Designing a minibinder against bacterial peptide deformylase

The target is bacterial peptide deformylase: MLKKIVIYPDSVLKKASEEIADIDGAVVGLARDMAETMYAAPGIGLAAPQVGVLKRIVVLDVPLDEDRTSGLIKLANPVLVESEGEVDWEEGCLSLPGLYENVRRRAKVLVKGIDIETGREREIEADGLLAIALQHEIDHLDGVLFIDRLSPLKRKLALKKYQKLLEERAKEL

The starting binder is: MERERFRRLVRELRELLEEIREHVRRLAERGDADYEVVLEQYQYWREFLKHAESGRGAYMLIYRAKRNYGYLKEIIEELEE

Structure prediction before any mutation:
């Protein structure tokens, strides 16, 4: 089922999300709905706060090339365990529609979490776009938006741009 | 070559966006409650395409968006039934 995506400045996007104690039917159902919402938008990642739920759940499906992807990843309680290097990457976010900015991220990461599909612990060693997307989605669980990774000046300019984009979005067809 | 492929892909996305727009119009004419859901999807796709048309955006992301359209189309068709 498609979920409504909350957009900035909704306060839910700035709040920390709670850990998942058990992978139950509600968690499985939410992760499925999040994946559907992500695909339809279109997106390559989505975090539960973006659909108004303050739980530590993320979904991702990140392209590696024209034919391959990471596959659909559904994680509970993801944690960035190790990271190295730095890279600049142009990011967008479904919760700041239309806004794109270059963000400095760690180039390679090791993420641990619980695979919602299997209920078992999973490790993901990533670089490239997958590393970027993992960091982006985990930030959402801590109430951190990609604009919060910009310098204070760039953040201010990005928010001015975003306000104009919101006005444009309000025009329907 | 890569630039030509990119432009072709963007034109294909433009065509798909127009299909979504027509679905939104039909749902709106019906007074269907699902009109707003499909309108929001249209708005996201319009914004995505605008970024791609500016020459920005990764080729792989644009390519994946084109493949994701089939998924969205199925959802819209179910809503129209």
């Amino acid at each position: 089922m498609l979920k409504k995506i909350v957009i900035y400045p909704d306060s839910v996007l700035k709040k920390a999300s709670e850990e998942i104690a058990d992978i139950d039917g509600a968690v499985v159902g939410l992760a499925r709905d999040m994946a559907e919402t992500m695909y339809a938008a279109p997106g390559i990642g989505l975090a539960a706060p973006q659909v108004g739920v303050l739980k530590r759940i993320v979904v991702l499906d990140v392209p590696l090339d024209e034919d391959r992807t990471s596959g659909l990843i559904k994680l509970a309680n993801p944690v960035l365990v190790e990271s190295e290097g730095e890279v600049d990457w142009e990011e967008g976010c479904l919760s700041l529609p239309g806004l794109y900015e270059n963000v400095r991220r760690r180039a390679k990461v090791l993420v641990k979490g619980i695979d919602i599909e299997t209920g078992r612990e999973r490790e993901i060693e990533a670089d490239g776009l997958l590393a970027i997307a993992l960091q982006h989605e985990i930030d959402h669980l801590d109430g951190v938006l990609f604009i919060d990774r910009l310098s204070p000046l760039k953040r201010k300019l990005a928010l001015k741009k975003y306000q104009k984009l919101l006005e444009e979005r309000a025009k329907e067809l | 070559m890569e630039r030509e492929r990119f432009r072709r892909l963007v034109r294909e996305l433009r065509e798909l966006l127009e299909e979504i727009r027509e679905h939104v119009r039909r749902l709106a004419e019906r007074g269907d409650a699902d009109y707003e859901v499909v309108l929001e999807q249209y708005q996201y796709w319009r914004e995505f395409l605008k970024h791609a048309e500016s020459g920005r955006g990764a080729y792989m992301l644009i390519y994946r968006a084109k493949r994701n359209y089939g998924y969205l189309k199925e959802i819209i068709e179910e809503l129209e039934e």

All structures and binding outcomes described here come from computation, and none has been measured.

1. Problem: What happens when binder tyrosine 44, in helix 2, is mutated to arginine? Solution: The modelled interface improves, and this variant becomes the parent. Tyrosine rests against target Ile5, Leu94, Pro97 and Arg169 and hydrogen-bonds to the Leu94 backbone. Arginine keeps that bond and lies against target Ile5 and Ala41. A flexible hydrogen-bond donor may suit this site better than a rigid ring, despite the like charge of target Arg169 nearby.

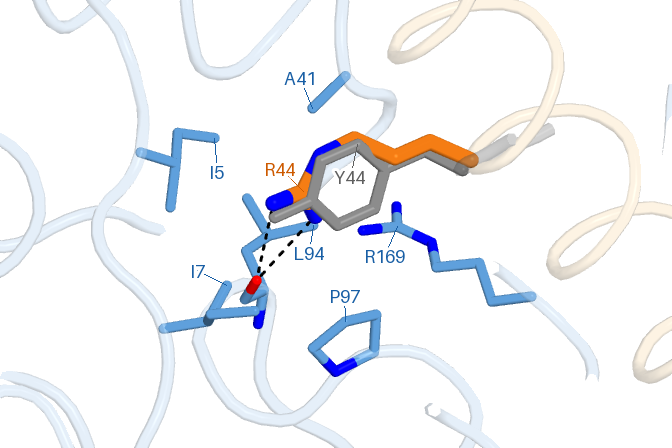
Tyrosine 44 to arginine, with the old side chain gray, the new one orange, and target residues including Ile5, Ala41, Leu94 and Arg169 blue. The close-ups each come from a single predicted structure, whose polar contacts are dashed; the text goes by what most predictions agree on, which may be fewer bonds.

2. Problem: How does the neighboring mutation, binder glutamine 43 to phenylalanine, fare? Solution: It is strongly disfavored by the calculation. Both side chains lean on target Arg169, but the ring cannot reproduce glutamine's hydrogen bond to its backbone. Binder Glu47 also loses its salt bridge to that arginine, suggesting that this patch needs polar partners as well as packing.

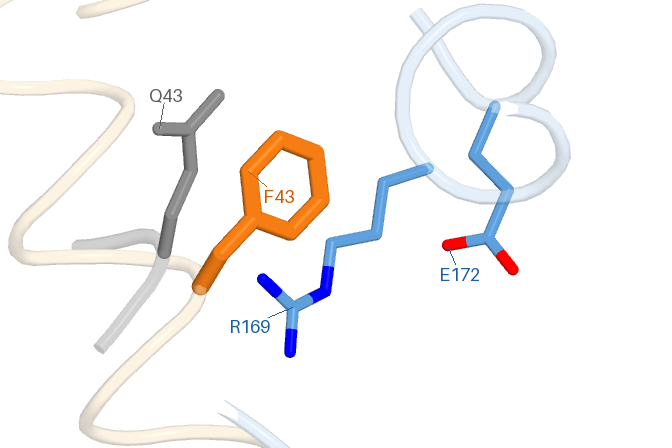
Glutamine 43 to phenylalanine, beside target Arg169 and Glu172.

3. Problem: What follows from mutating binder glutamate 47 to alanine in helix 2 and tyrosine 71 to tryptophan in helix 3? Solution: The modelled interface deteriorates sharply. Alanine gives up the salt bridge with target Arg169 and the contact with Pro97, and only grazes Gly98. The ring at binder position 71 shifts from target Tyr39 to Glu36. The missing charge pair is a plausible cost, but the mutations are not tested separately.

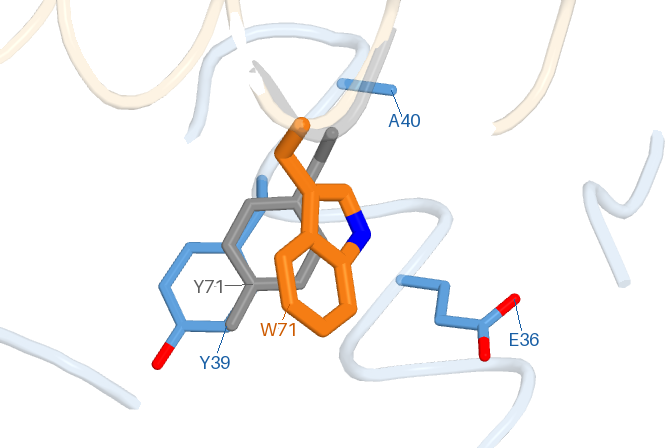
Tyrosine 71 to tryptophan, with target Glu36, Tyr39 and Ala40.

4. Problem: What does binder leucine 72 to methionine do in helix 3? Solution: The calculation disfavors it heavily. Either residue sits against target Ala40, so the local contact does not explain the result. Elsewhere, binder Arg5 and Arg46 lose their salt bridges to target Asp67 and Glu172, respectively, which may reflect a shift in how the binder is seated.

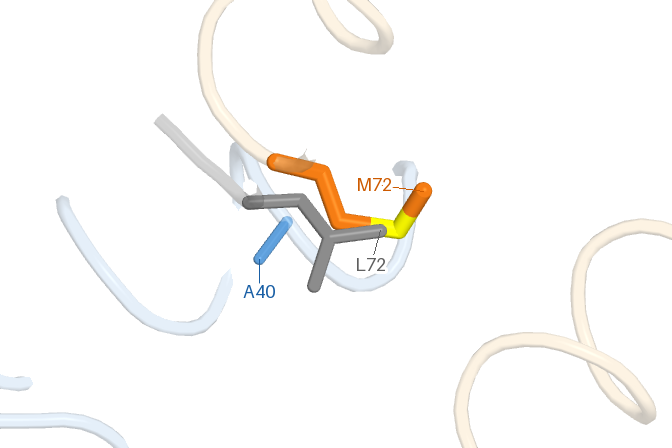
Leucine 72 to methionine, next to target Ala40.

5. Problem: And if the mutation is binder leucine 72 to histidine? Solution: Again the modelled interface deteriorates greatly. Histidine stays against target Ala40 and adds hydrogen bonds to the backbones of Tyr39 and Ala40, but binder Trp45 loses its own bond to target Ala40. New hydrogen bonds need not be a net gain, since polar groups must shed water to make them. Both replacements suggest that leucine's branched, nonpolar shape fits here.

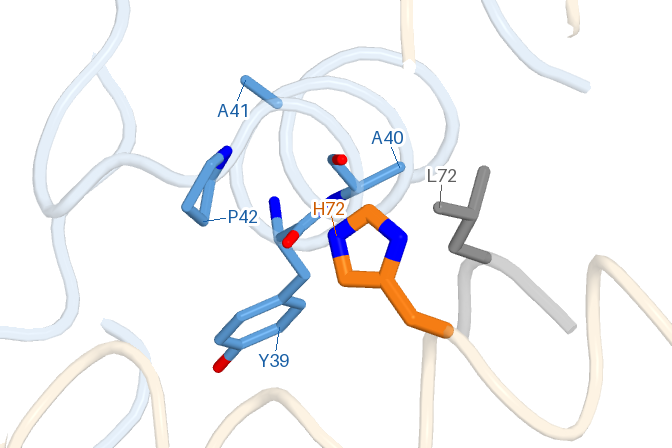
Leucine 72 to histidine, with target Tyr39, Ala40, Ala41 and Pro42.

6. Problem: How does binder histidine 51 to arginine, in helix 2, compare with the parent? Solution: It is disfavored by a wide margin. Histidine hydrogen-bonds to target Glu90 and rests on Tyr100, while arginine forms a salt bridge with Glu90 and keeps the Tyr100 contact. That looks harmless locally, but binder Arg44, Arg46 and Glu47 lose packing against target Ile5, Glu172 and Pro97, respectively. The longer side chain may unsettle the rest of the helix.

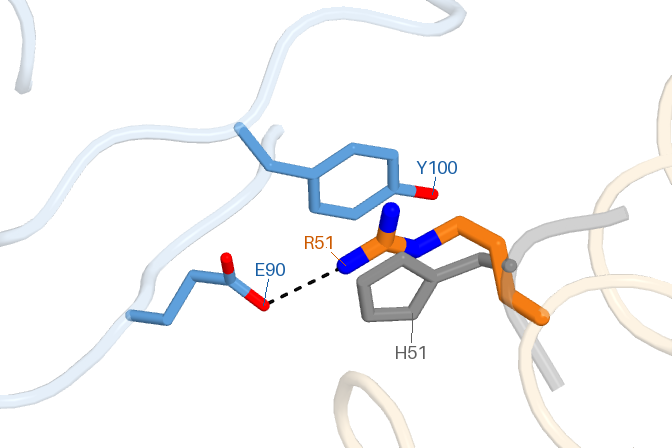
Histidine 51 to arginine, beside target Glu90 and Tyr100.

7. Problem: What if binder histidine 51 to arginine is paired with tyrosine 71 to valine? Solution: The modelled interface deteriorates severely. Arginine again pairs with target Glu90 and touches Tyr100, and valine preserves the contact with target Tyr39. Binder Leu61, however, comes away from target Pro42 and Gly43. Since the arginine is already strongly disfavored alone, this variant says little about valine.

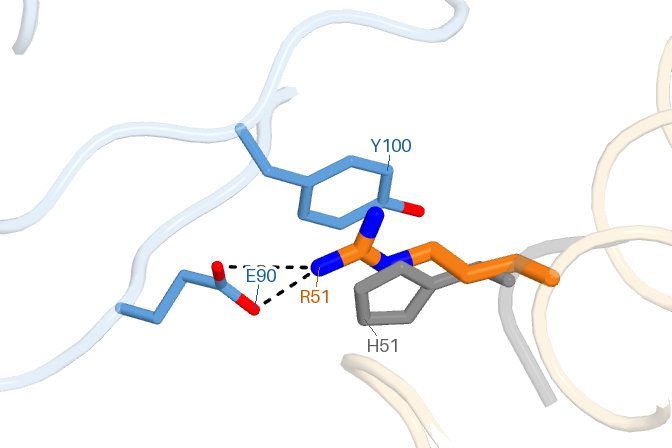
Histidine 51 to arginine in the paired variant, with target Glu90 and Tyr100.

8. Problem: What is the effect of binder arginine 5 to histidine in helix 1, together with leucine 61 to glutamine in helix 3? Solution: The pair is strongly disfavored by the calculation. In the parent, the arginine forms salt bridges with target Glu66 and Asp67, and the leucine covers target Pro42, Gly43 and Ile44. Neither replacement holds a lasting contact. Histidine is shorter and mostly uncharged, and glutamine is a polar group offered to a nonpolar patch, so either could be responsible.

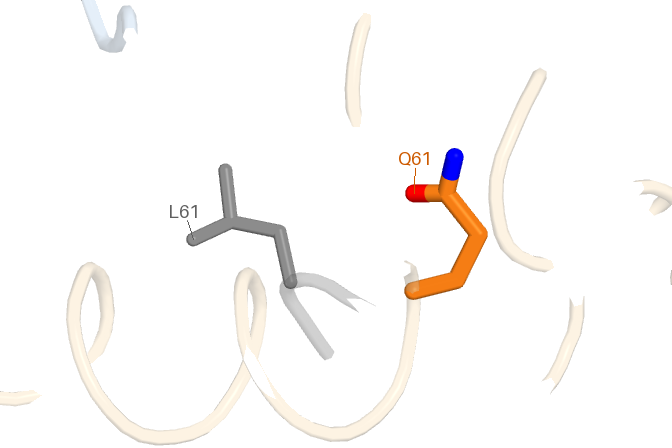
Leucine 61 to glutamine, with the old binder laid onto the new pose and no target residue near enough to draw.

9. Problem: How does the binder respond to alanine 58 to glycine, in the loop before helix 3, plus arginine 64 to histidine within that helix? Solution: The modelled interface deteriorates. Glycine lacks the methyl group with which alanine can touch target Tyr100. Arginine hydrogen-bonds to the backbones of target Glu66 and Asp67 and lies against Asp67 and Thr69. Neither new residue engages the target steadily. Shorter reach and a looser loop could both contribute.

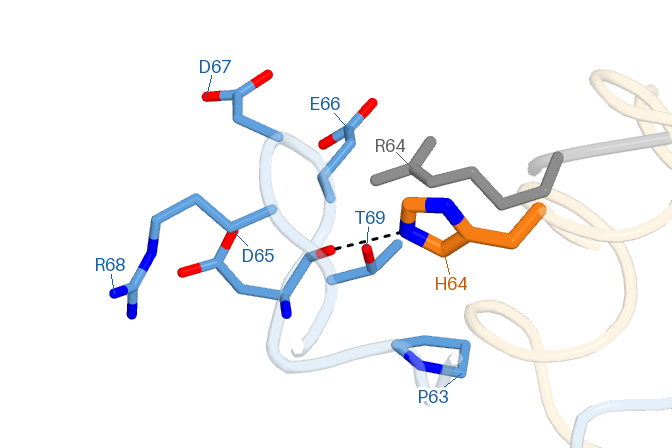
Arginine 64 to histidine, near the target loop containing Glu66, Asp67 and Thr69.

10. Problem: What does the calculation make of binder glutamate 47 to aspartate? Solution: It disfavors the variant strongly. Aspartate retains the salt bridge with target Arg169 but, being one carbon shorter, no longer rests on Pro97. Farther off, binder Leu61 trades target Pro42 and Gly43 for Pro63. Keeping the charge seems insufficient to preserve the fit in this parent.

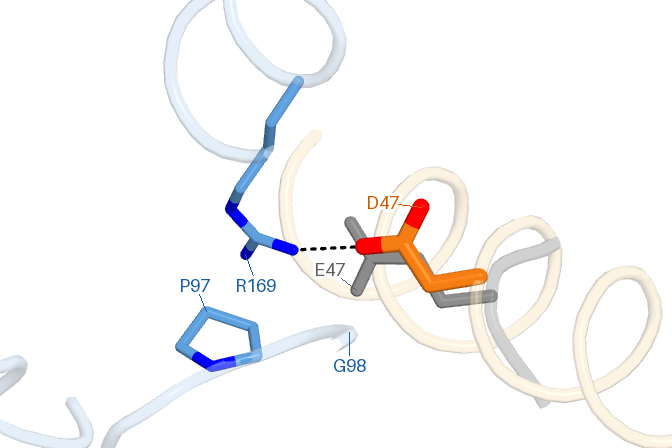
Glutamate 47 to aspartate, with target Pro97, Gly98 and Arg169.

11. Problem: What comes of binder valine 24 to tryptophan in helix 1, combined with arginine 64 to lysine? Solution: There is a large deterioration in the modelled interface. Tryptophan touches target Leu173, as valine does. Lysine leaves target Glu66, Asp67 and Thr69 and settles against Pro42. Its amine probably cannot replace the spread of hydrogen bonds that arginine offers, although the bulky tryptophan may share the blame.

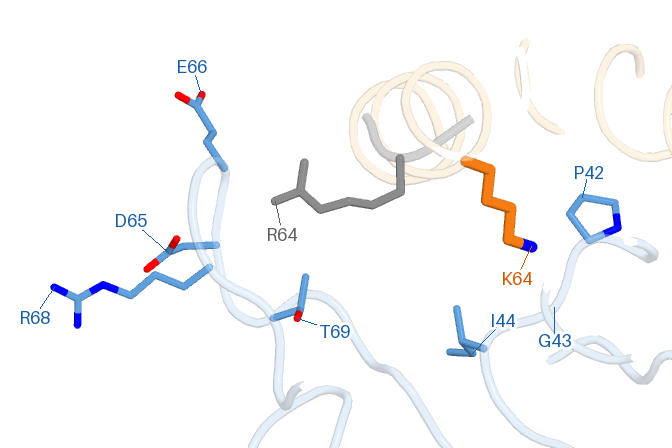
Arginine 64 to lysine, with target residues including Pro42, Ile44, Glu66 and Thr69.

12. Problem: What comes of binder alanine 28 to lysine in helix 1, combined with glutamate 47 to aspartate? Solution: The modelled interface improves, and both mutations join Arg44 in the new parent. Alanine has no stable target contact, and lysine only brushes target Leu173. Aspartate again keeps the salt bridge to target Arg169 and lets go of Pro97. Elsewhere, binder Glu40 regains a salt bridge with target Lys4, binder Gln43 adds a backbone hydrogen bond to target Arg169, and binder Arg44 is no longer close to that like charge. Because aspartate alone is strongly disfavored in variant 10, the lysine makes the difference here. Its faint contact does not explain why, so the effect is probably indirect.

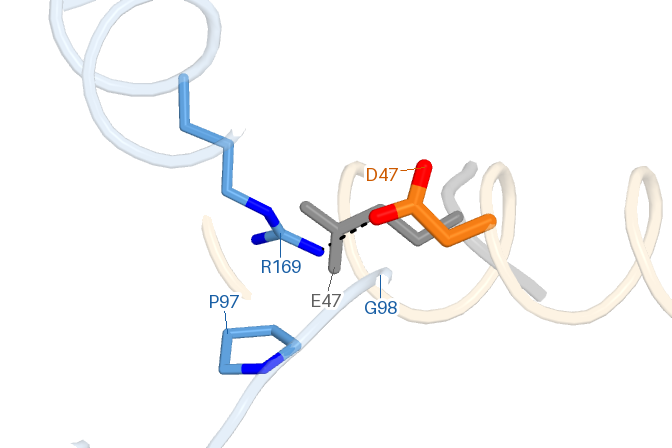
Glutamate 47 to aspartate in the paired variant, with target Pro97, Gly98 and Arg169.

13. Problem: How does binder glutamine 41 to asparagine, in helix 2, fare against this parent? Solution: It is heavily disfavored by the calculation. Glutamine hydrogen-bonds to the backbone of target Ala40, whereas asparagine merely skims Leu2, Ala40 and Ala41. The amide group is the same, so the likely problem is reach.

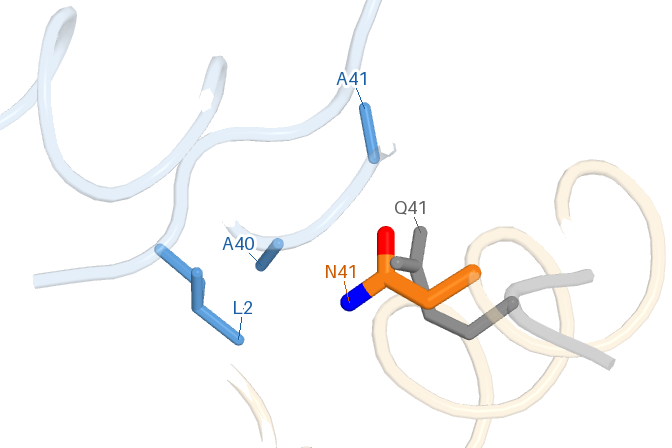
Glutamine 41 to asparagine, with target Leu2, Ala40 and Ala41.

14. Problem: What about binder valine 38 to isoleucine, earlier in the same helix? Solution: The modelled interface deteriorates. Neither residue has a persistent contact with the target, so there is no direct explanation. Binder Glu40 does lose its salt bridge to target Lys4, and binder Gln43 its newly gained backbone bond to target Arg169. The extra carbon may alter packing within the binder.

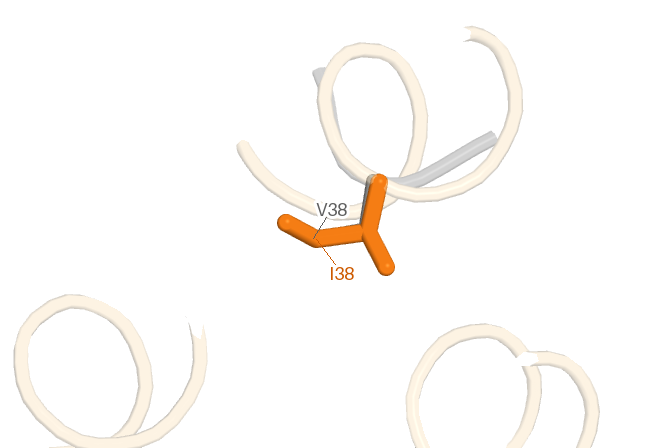
Valine 38 to isoleucine, with no target residue close enough to show.

15. Problem: What does binder glutamine 43 to phenylalanine do now that Lys28 and Asp47 are present? Solution: It remains strongly disfavored. In this parent, glutamine lies against target Arg169 and hydrogen-bonds to both Arg169 and Glu172. Phenylalanine touches both residues but makes none of those bonds. The same result in two parents supports the inference that this position depends on hydrogen bonding.

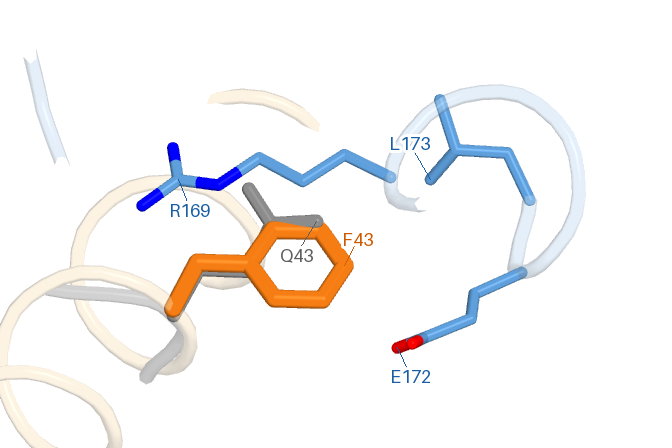
Glutamine 43 to phenylalanine, with target Arg169, Glu172 and Leu173.

The best design overall is variant 12, which carries alanine 28 to lysine, tyrosine 44 to arginine and glutamate 47 to aspartate. The calculation strongly favors it over the starting binder and predicts its interface with confidence. Its sequence is: MERERFRRLVRELRELLEEIREHVRRLKERGDADYEVVLEQYQRWRDFLKHAESGRGAYMLIYRAKRNYGYLKEIIEELEE

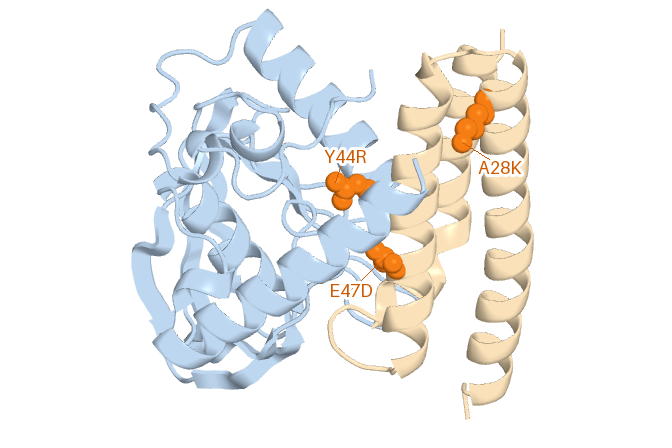
The whole final complex, with the target pale blue, the binder pale orange and the side chains that differ from the start as orange spheres.

What, then, does this target want from a binder? Along helix 2, the predictions favor polar side chains of the right length. Binder Gln41 reaches the backbone of target Ala40, binder Gln43 bonds to target Arg169 and Glu172, and binder Arg44 reaches the backbone of target Leu94. Histidine is preferred to arginine at binder position 51, facing target Glu90 and Tyr100. An acid at binder position 47 pairs with target Arg169, with aspartate favored only alongside binder Lys28.

Along helix 3, the predictions favor leucine at binder position 72, against target Ala40. They also appear to favor nonpolar binder Leu61 over target Pro42, Gly43 and Ile44, and binder Arg64, along with Arg5 from helix 1, at the acidic target loop around Asp67, although these positions change only in paired mutations.

The predictions argue against swapping a hydrogen-bonding glutamine for a ring or a shorter amide, enlarging binder Val38, and counting on a new hydrogen bond or salt bridge when established contacts are lost elsewhere.